# Design review: a minibinder against a Moorellaceae PIN domain protein

The surface this binder covers is mostly helical, with a patch of hydrophobic side chains, several charged and polar neighbours, and a stretch of accessible backbone where a helix runs into a loop. It belongs to a predicted nucleic acid-binding protein from Moorellaceae that contains a PIN domain.

Target sequence, possibly one domain of the protein: MIKENGNTQIVAVTLDSWAILAWLQGEKAGKLVKSLIAWCNGEGEILKEIQLLLGDTSEPPRLYLNLINLGEIFYILGRRQGEKAAQEVVNRLYLSPLEIIPVTEELVIRAAKLKIKYPLAYADAFAVATAQVTNSALLTGDPELKDIKEVRILWLQ

Starting binder, 65 residues: MSEEEIAIALYKALMKKLEELEDSDVDDDDDKKKKKEIEDIVFQQKAIVFAYLAMNGLLGKLPDN

Predicted complex (target, then binder):
């Protein structure tokens, strides 16, 4: 049932490695991620592009990142710039508004069921599973997730 | 220069310093220890600047390590 204002507000968002790396690397798609992180960190009022993505809201959403996806960010940065640089970035992510979601047995089984159904990379399956257990939308631009039906996907351009 | 431009320039200077240290040959054990200590400091400074640039979405402006 649609509310009178015509919007369902998104109050929680899971990000995957694709979204975080787009932000950190300054890709076009990452500008929205950067703005979302900044808003959740108390920087000003909601921007119109974020309102279009999340619906009409005055409160920032909760933001999630699964530990498997954090590990993927670590090794991608580490291979390029060394382990010390990767560790410093991870330290900053732990201080950000992102809530780091641990690997639980529930997440492992949910991710495994997704891999039975879809040809997903393992880290992608955990991103979807995290959105399931947190009842959040998944923010990504990864085209490998195009067929996923288990969670609402917010597409980065 | 903006704060971000200064940070990019600093990162590149730290990379150059590490290249200079890695290219130098030193003979005695005291000089090797001092070189290692300087390398560790420069690596840590570079890592800190890298993380600042990352959080500002600027890693795409950096050369590879």
């Amino acid at each position: 049932m649609i509310k009178e204002n015509g919007n369902t507000q998104i109050v929680a968002v899971t990000l995957d490695s694709w979204a975080i790396l787009a932000w950190l690397q300054g890709e076009k798609a990452g500008k929205l991620v950067k703005s979302l992180i900044a808003w959740c960190n108390g920087e000003g009022e909601i921007l119109k592009e974020i309102q279009l993505l999340l619906g009409d809201t005055s409160e920032p959403p909760r933001l999630y990142l699964n530990l498997i996806n954090l590990g993927e960010i670590f090794y991608i940065l580490g291979r390029r710039q060394g382990e010390k640089a990767a560790q410093e970035v991870v330290n900053r992510l732990y201080l950000s508004p992102l809530e780091i979601i641990p690997v639980t047995e529930e997440l492992v089984i949910r991710a495994a069921k997704l891999k039975i159904k879809y040809p997903l990379a393992y880290a992608d399956a955990f991103a979807v599973a995290t959105a399931q257990v947190t009842n959040s939308a998944l923010l990504t631009g990864d085209p490998e997730l195009k067929d996923i039906k288990e969670v609402r996907i917010l597409w980065l351009q | 220069m903006s704060e971000e431009e200064i940070a990019i320039a600093l990162y590149k200077a730290l990379m150059k310093k590490l290249e200079e240290l890695e290219d130098s040959d030193v003979d005695d054990d005291d000089d090797k220890k001092k070189k290692k200590e300087i390398e560790d400091i420069v690596f840590q400074q570079k890592a800190i600047v890298f993380a600042y640039l990352a959080m500002n979405g600027l890693l795409g402006k950096l050369p590879d390590n």

All structures here are computed, and the effect of each change is inferred from the modelled interface rather than measured.

The binder's second helix lays A47, F50, A51, A54 and M55 across a target surface that includes W23, L24, A85, V89 and L93. Binder Y11 and Q44 hydrogen bond to target Q81 and E88, respectively. After the helix, binder residues 57 to 60 pair their backbone with that of target L24, Q25 and G26. Each candidate is made from the best design so far, called the parent, and compared with it.

## A47P and N65M

Predicted affinity with A47P and N65M shows no real departure from the parent. In the second helix, P47 rests against target K84 and A85 as alanine does, while binder residue 65 only grazes target R80 and Q81 in either form. The hydrogen bond from binder Q44 to target E88 disappears, which suggests that it is not essential. Neither change is kept.

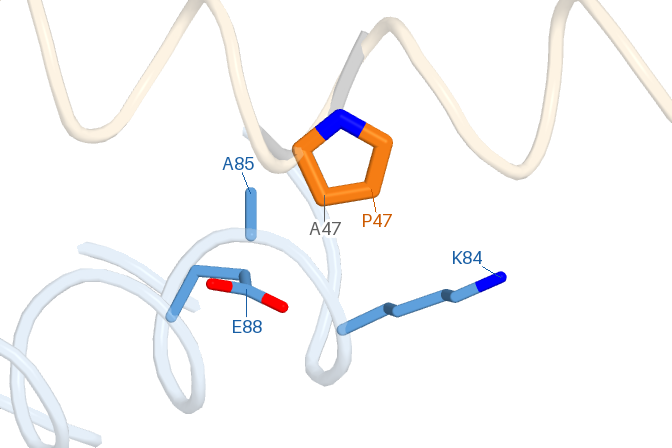
A47P beside target K84, A85 and E88, with the old side chain in gray, the new one in orange and target residues in blue. Dashes in these pictures mark polar contacts in a single prediction; a bond that most other predictions lack is treated as absent in the text.

## Y11F

The expectation from the model is that Y11F strengthens binding. On the first helix, tyrosine hydrogen bonds to target Q81, whereas phenylalanine, lacking the hydroxyl, packs against it. Binder K46 now forms a hydrogen bond to Q81. Removing the hydroxyl plausibly frees the glutamine for this new partner while preserving an aromatic surface beside it. This candidate becomes the parent.

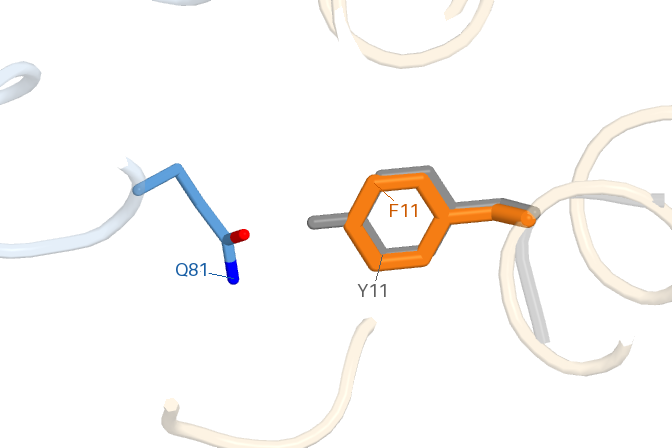
Y11F beside target Q81.

## K33E and K34E

For K33E and K34E, the prediction is that binding holds. These binder positions lie early in the second helix and make no lasting contact with the target as either lysine or glutamate, which probably explains why so large a shift in charge matters so little. The parent is unchanged.

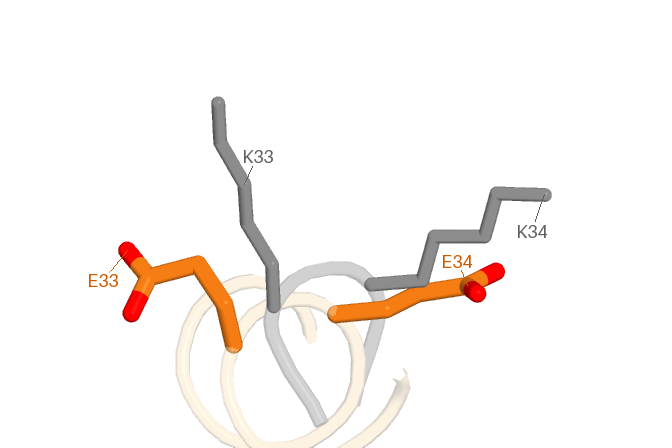
Binder K33E and K34E, with no target residue near enough to draw.

## F50L and G57V

The model reports severely impaired binding for F50L with G57V. In the parent, F50 reaches from the second helix to target L77, Q81, A85 and V89, and loop residue G57 pairs its backbone with target G26. The candidate cannot be placed reliably, so its contacts are unknown.

Leucine may fail to fill the space of the aromatic ring, and valine may resist a backbone shape that glycine adopts easily. Either could account for the loss, and both are dropped.

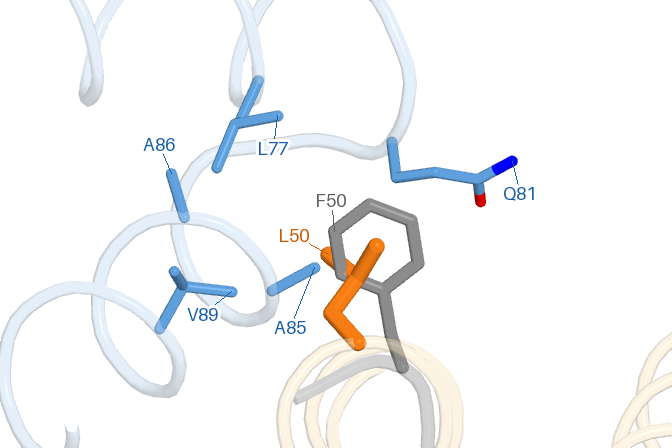
F50L overlaid on the parent's pose, with target L77, Q81, A85, A86 and V89.

## A51L and L59A

Predicted affinity with A51L and L59A declines steeply from the parent. On the second helix, L51 meets the same target residues as alanine: E88, V89 and R92. In the loop, A59 keeps the backbone bond to target L24 but loses leucine's packing against L24 and Q25, along with a backbone bond to R80.

Binder F11 and K46 also lose hold of target Q81, and binder A54 leaves target L24, although the backbone of binder P63 gains a bond to Q81. A larger residue at 51 may prop the helix away from the surface, but this pair alone cannot assign the blame. The parent stays.

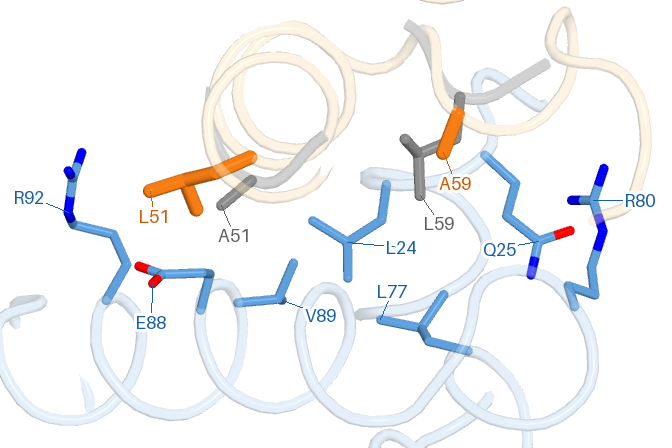
A51L and L59A among target L24, Q25, L77, R80, E88, V89 and R92.

## N56E

N56E is expected to weaken binding greatly. At the end of the second helix, N56 hydrogen bonds through its backbone to target K34. With glutamate, the model finds no dependable arrangement of the complex, despite the apparent chance to pair with that lysine. A backbone contact does not explain this sensitivity, though asparagine may suit the turn out of the helix better. N56 is retained.

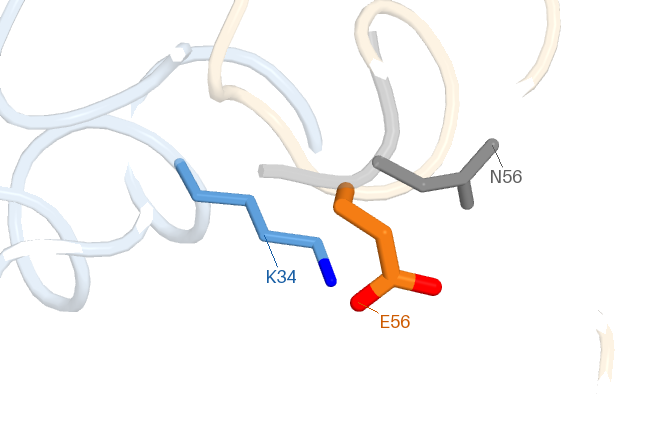
N56E overlaid on the parent's pose, with target K34.

## Q44Y

For Q44Y, the prediction is that binding worsens sharply. The parent's glutamine, on the second helix, hydrogen bonds to target E88, while the tyrosine candidate has no trustworthy docked position. That bond also vanishes with A47P and N65M at no evident cost, so the bulk or rigidity of the ring is the likelier problem. The change is discarded.

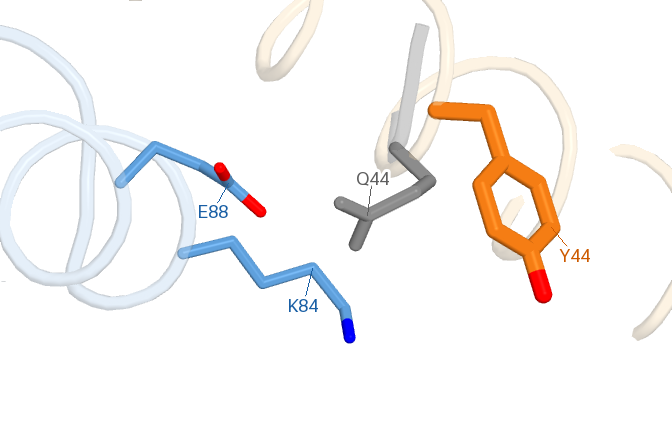
Q44Y overlaid on the parent's pose, with target K84 and E88.

## D27G

The model reports essentially unaltered binding for D27G. The position lies in the loop between the binder's helices, where neither aspartate nor glycine engages the target steadily. Removing a charge and adding flexibility here brings no visible benefit, and D27 stays.

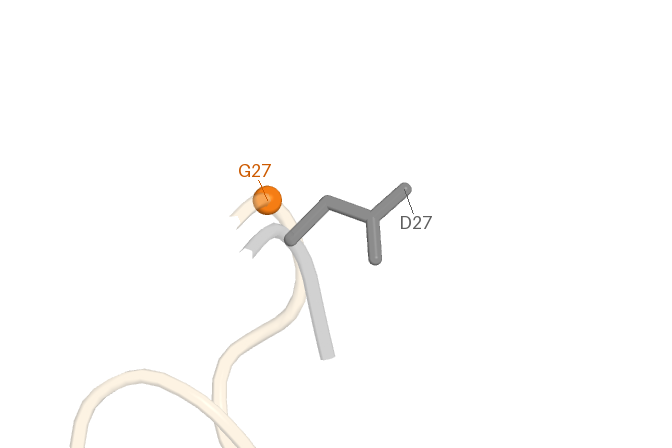
D27G, with no target residue near enough to draw.

## Q44F and K46P

Predicted affinity with Q44F and K46P falls far below the parent's. The original residues, both in the second helix, hydrogen bond to target E88 and Q81, respectively. Neither replacement side chain can do so, and the modelled complex is too uncertain to read.

Phenylalanine may share tyrosine's difficulty at 44, and proline may distort the helix, although it is tolerated next door at 47. The effects cannot be separated, and neither change is carried forward.

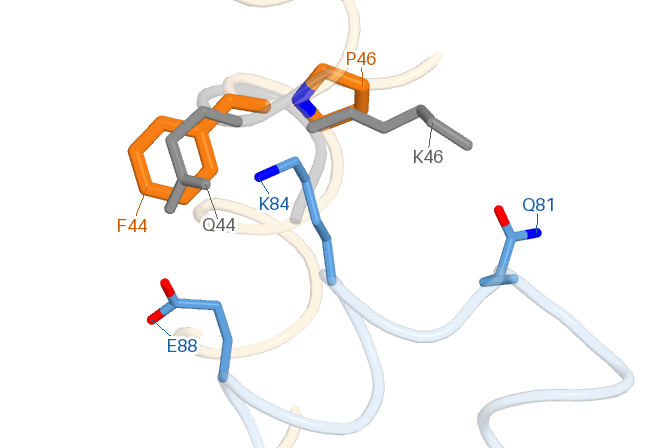
Q44F and K46P overlaid on the parent's pose, with target Q81, K84 and E88.

## I48E

I48E is expected to leave binding about where it is. Isoleucine at this second-helix position only brushes target E88 and R92. Glutamate packs against E88, bringing like charges together. The added contact may offset the repulsion, or water may screen the charges at this edge of the interface. The parent keeps I48.

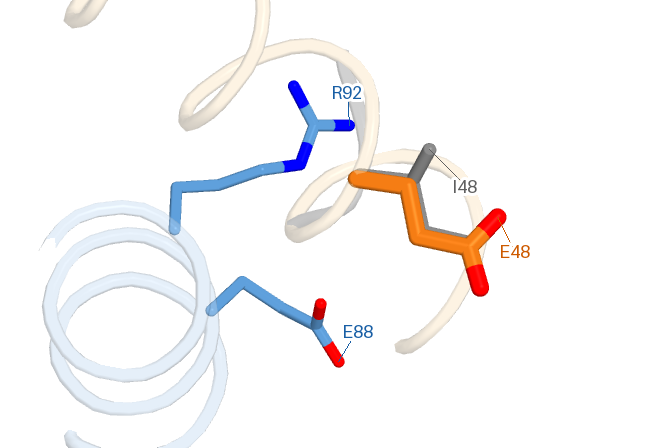
I48E beside target E88 and R92.

## A54V and K61E

For A54V with K61E, the prediction is that binding worsens. V54, on the second helix, touches target L24 and V89 as alanine does, and loop position 61 has no stable target contact before or after. Around them, binder F50 loses target L77, binder L59 trades packing against L24 for R80, and the backbone of binder P63 bonds to Q81.

This rearrangement suggests that branched valine crowds a close-fitting spot, though a contribution from the charge reversal cannot be excluded. Both changes are set aside.

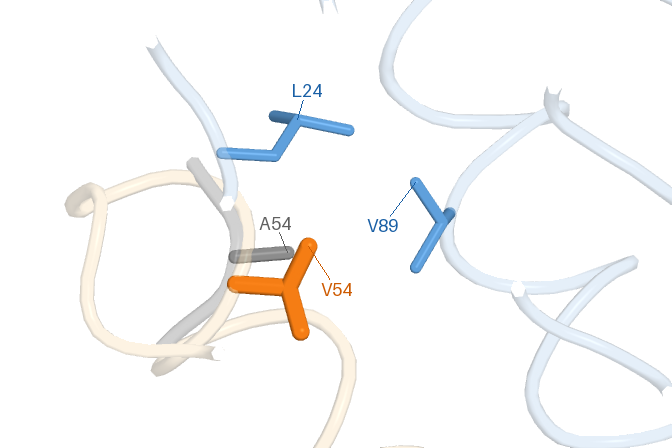
A54V beside target L24 and V89.

## F43E and L59A

The model reports improved binding for F43E with L59A. The parent's F43, on the second helix, hardly reaches target K84, whereas glutamate lies against it. Their opposite charges may help, although no salt bridge is seen. A59 again keeps its backbone pairing with target L24 while giving up the packing against L24 and Q25 and the bond to R80.

Elsewhere, binder I48 settles against target E88, and binder P63 and N65 gain hydrogen bonds to Q81. Packing is lost between binder F11 and target Q81, and between binder A54 and target V89. A smaller residue at 59 may let the tail settle differently, but neither change earns the credit alone. Since L59A is acceptable here, A51L becomes the stronger suspect in their earlier pairing. This candidate is the new parent, carrying Y11F, F43E and L59A.

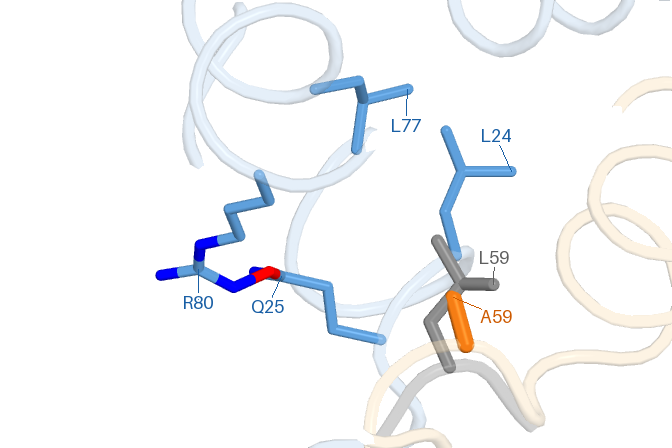
L59A among target L24, Q25, L77 and R80.

## I48E on the F43E, L59A background

Predicted affinity with I48E stays level with the new parent. Isoleucine now already lies against target E88, and glutamate preserves that contact while adding a nearby like charge. Binder F11 regains its packing against target Q81, with no net gain. The change is not adopted.

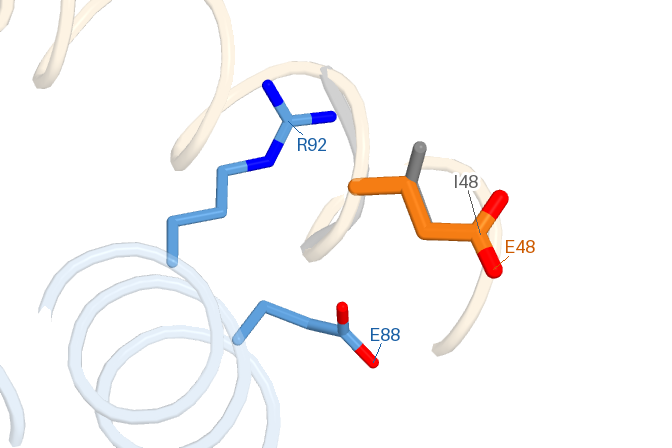
I48E with target E88 and R92.

## K34E

Binder K34E is expected to make little difference to binding. Neither side chain at this second-helix position holds a contact with the target, in agreement with the earlier result alongside K33E. The lysine stays.

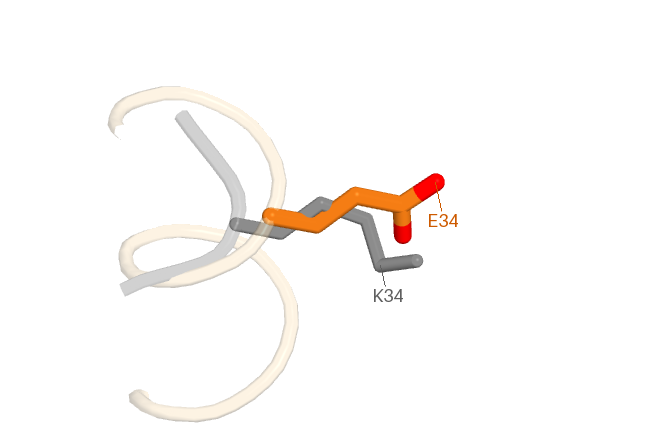
Binder K34E, with no target residue within drawing range.

## E20A

For E20A, the prediction is that binding becomes much worse. Position 20 is on the first helix and has no persistent target contact as either residue, yet the binder shifts on the target. The hydrogen bond from binder K46 to Q81 goes, as do the packing of binder I48 against E88 and the backbone pairing of binder L58 with L24.

Direct contacts do not explain the shift. E20 may help organize the binder's own fold, but that is conjecture. The glutamate is retained.

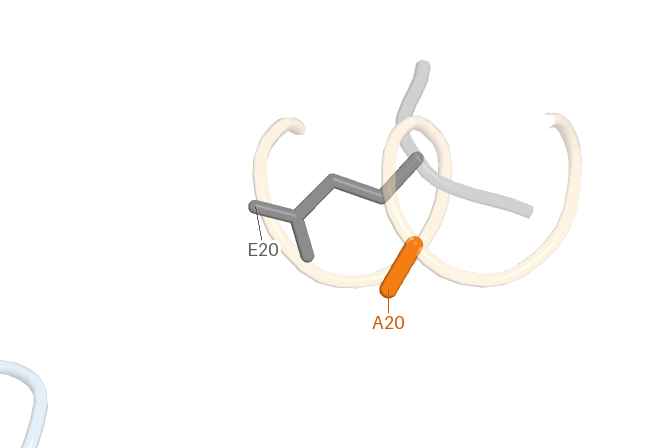
E20A with the parent binder overlaid on the new pose and no target residue near enough to draw.

## E39I

The model reports much the same binding for E39I. This second-helix position has no regular partner on the target as glutamate or isoleucine, so the added hydrophobic surface apparently finds nothing there to cover. The parent stands.

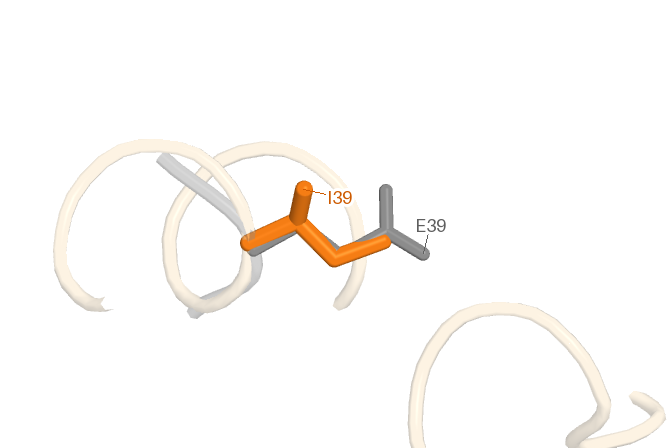
E39I, with no target residue within drawing range.

## E39I and I48E

Predicted affinity with E39I and I48E together remains close to the parent's. Binder residue 39 still makes no sustained target contact, and E48 takes over isoleucine's packing against target E88 despite their shared charge. Changes that are neutral separately stay neutral together, and neither is kept.

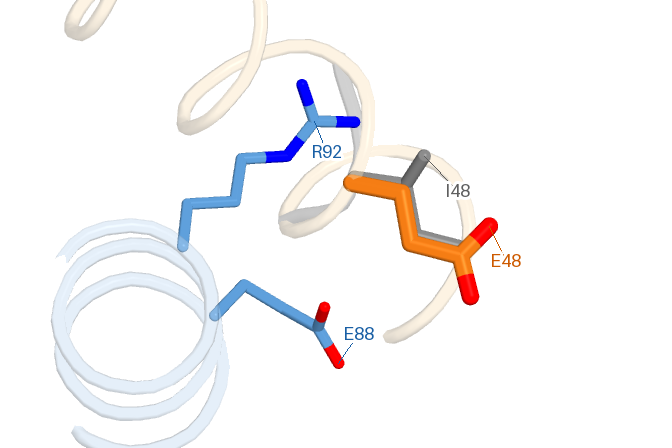
I48E next to target E88 and R92.

## What the target asks of a binder

The best design overall carries Y11F, F43E and L59A. Its predicted binding is far better than that of the starting design, and its interface is modelled with confidence.

Final sequence: MSEEEIAIALFKALMKKLEELEDSDVDDDDDKKKKKEIEDIVEQQKAIVFAYLAMNGLAGKLPDN

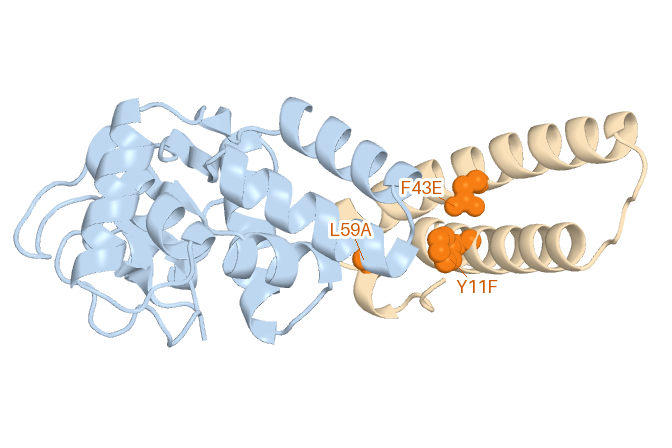
The whole final complex, with the target in pale blue, the binder in pale orange and the side chains changed by Y11F, F43E and L59A as orange spheres.

The predictions favor a helix that lies close against the target's hydrophobic patch. Binder F50 covers target Q81, A85 and V89, and M55, which is never varied, covers W23, R92 and L93. Between these large side chains, alanine appears to suit positions 51 and 54. Candidates that enlarge either, or shrink F50, fare worse, though each also carries a second change.

Around that core, the predictions favor phenylalanine over tyrosine at binder position 11, with K46 available to hydrogen bond to target Q81. They favor glutamine at 44, where aromatic rings are best avoided, and glutamate at 43 beside target K84 when combined with alanine at 59.

From binder N56 through G60, the modelled interface relies on backbone hydrogen bonds to target K34, G26, L24 and Q25, and the tail adds contacts with R80 and Q81. The predictions support keeping N56 and, less certainly, G57. The changes tried at binder positions 27, 33, 34, 39, 47, 48 and 65 are tolerated but offer no predicted gain. A lack of target contact does not guarantee such tolerance, however: the predictions strongly favor glutamate over alanine at position 20.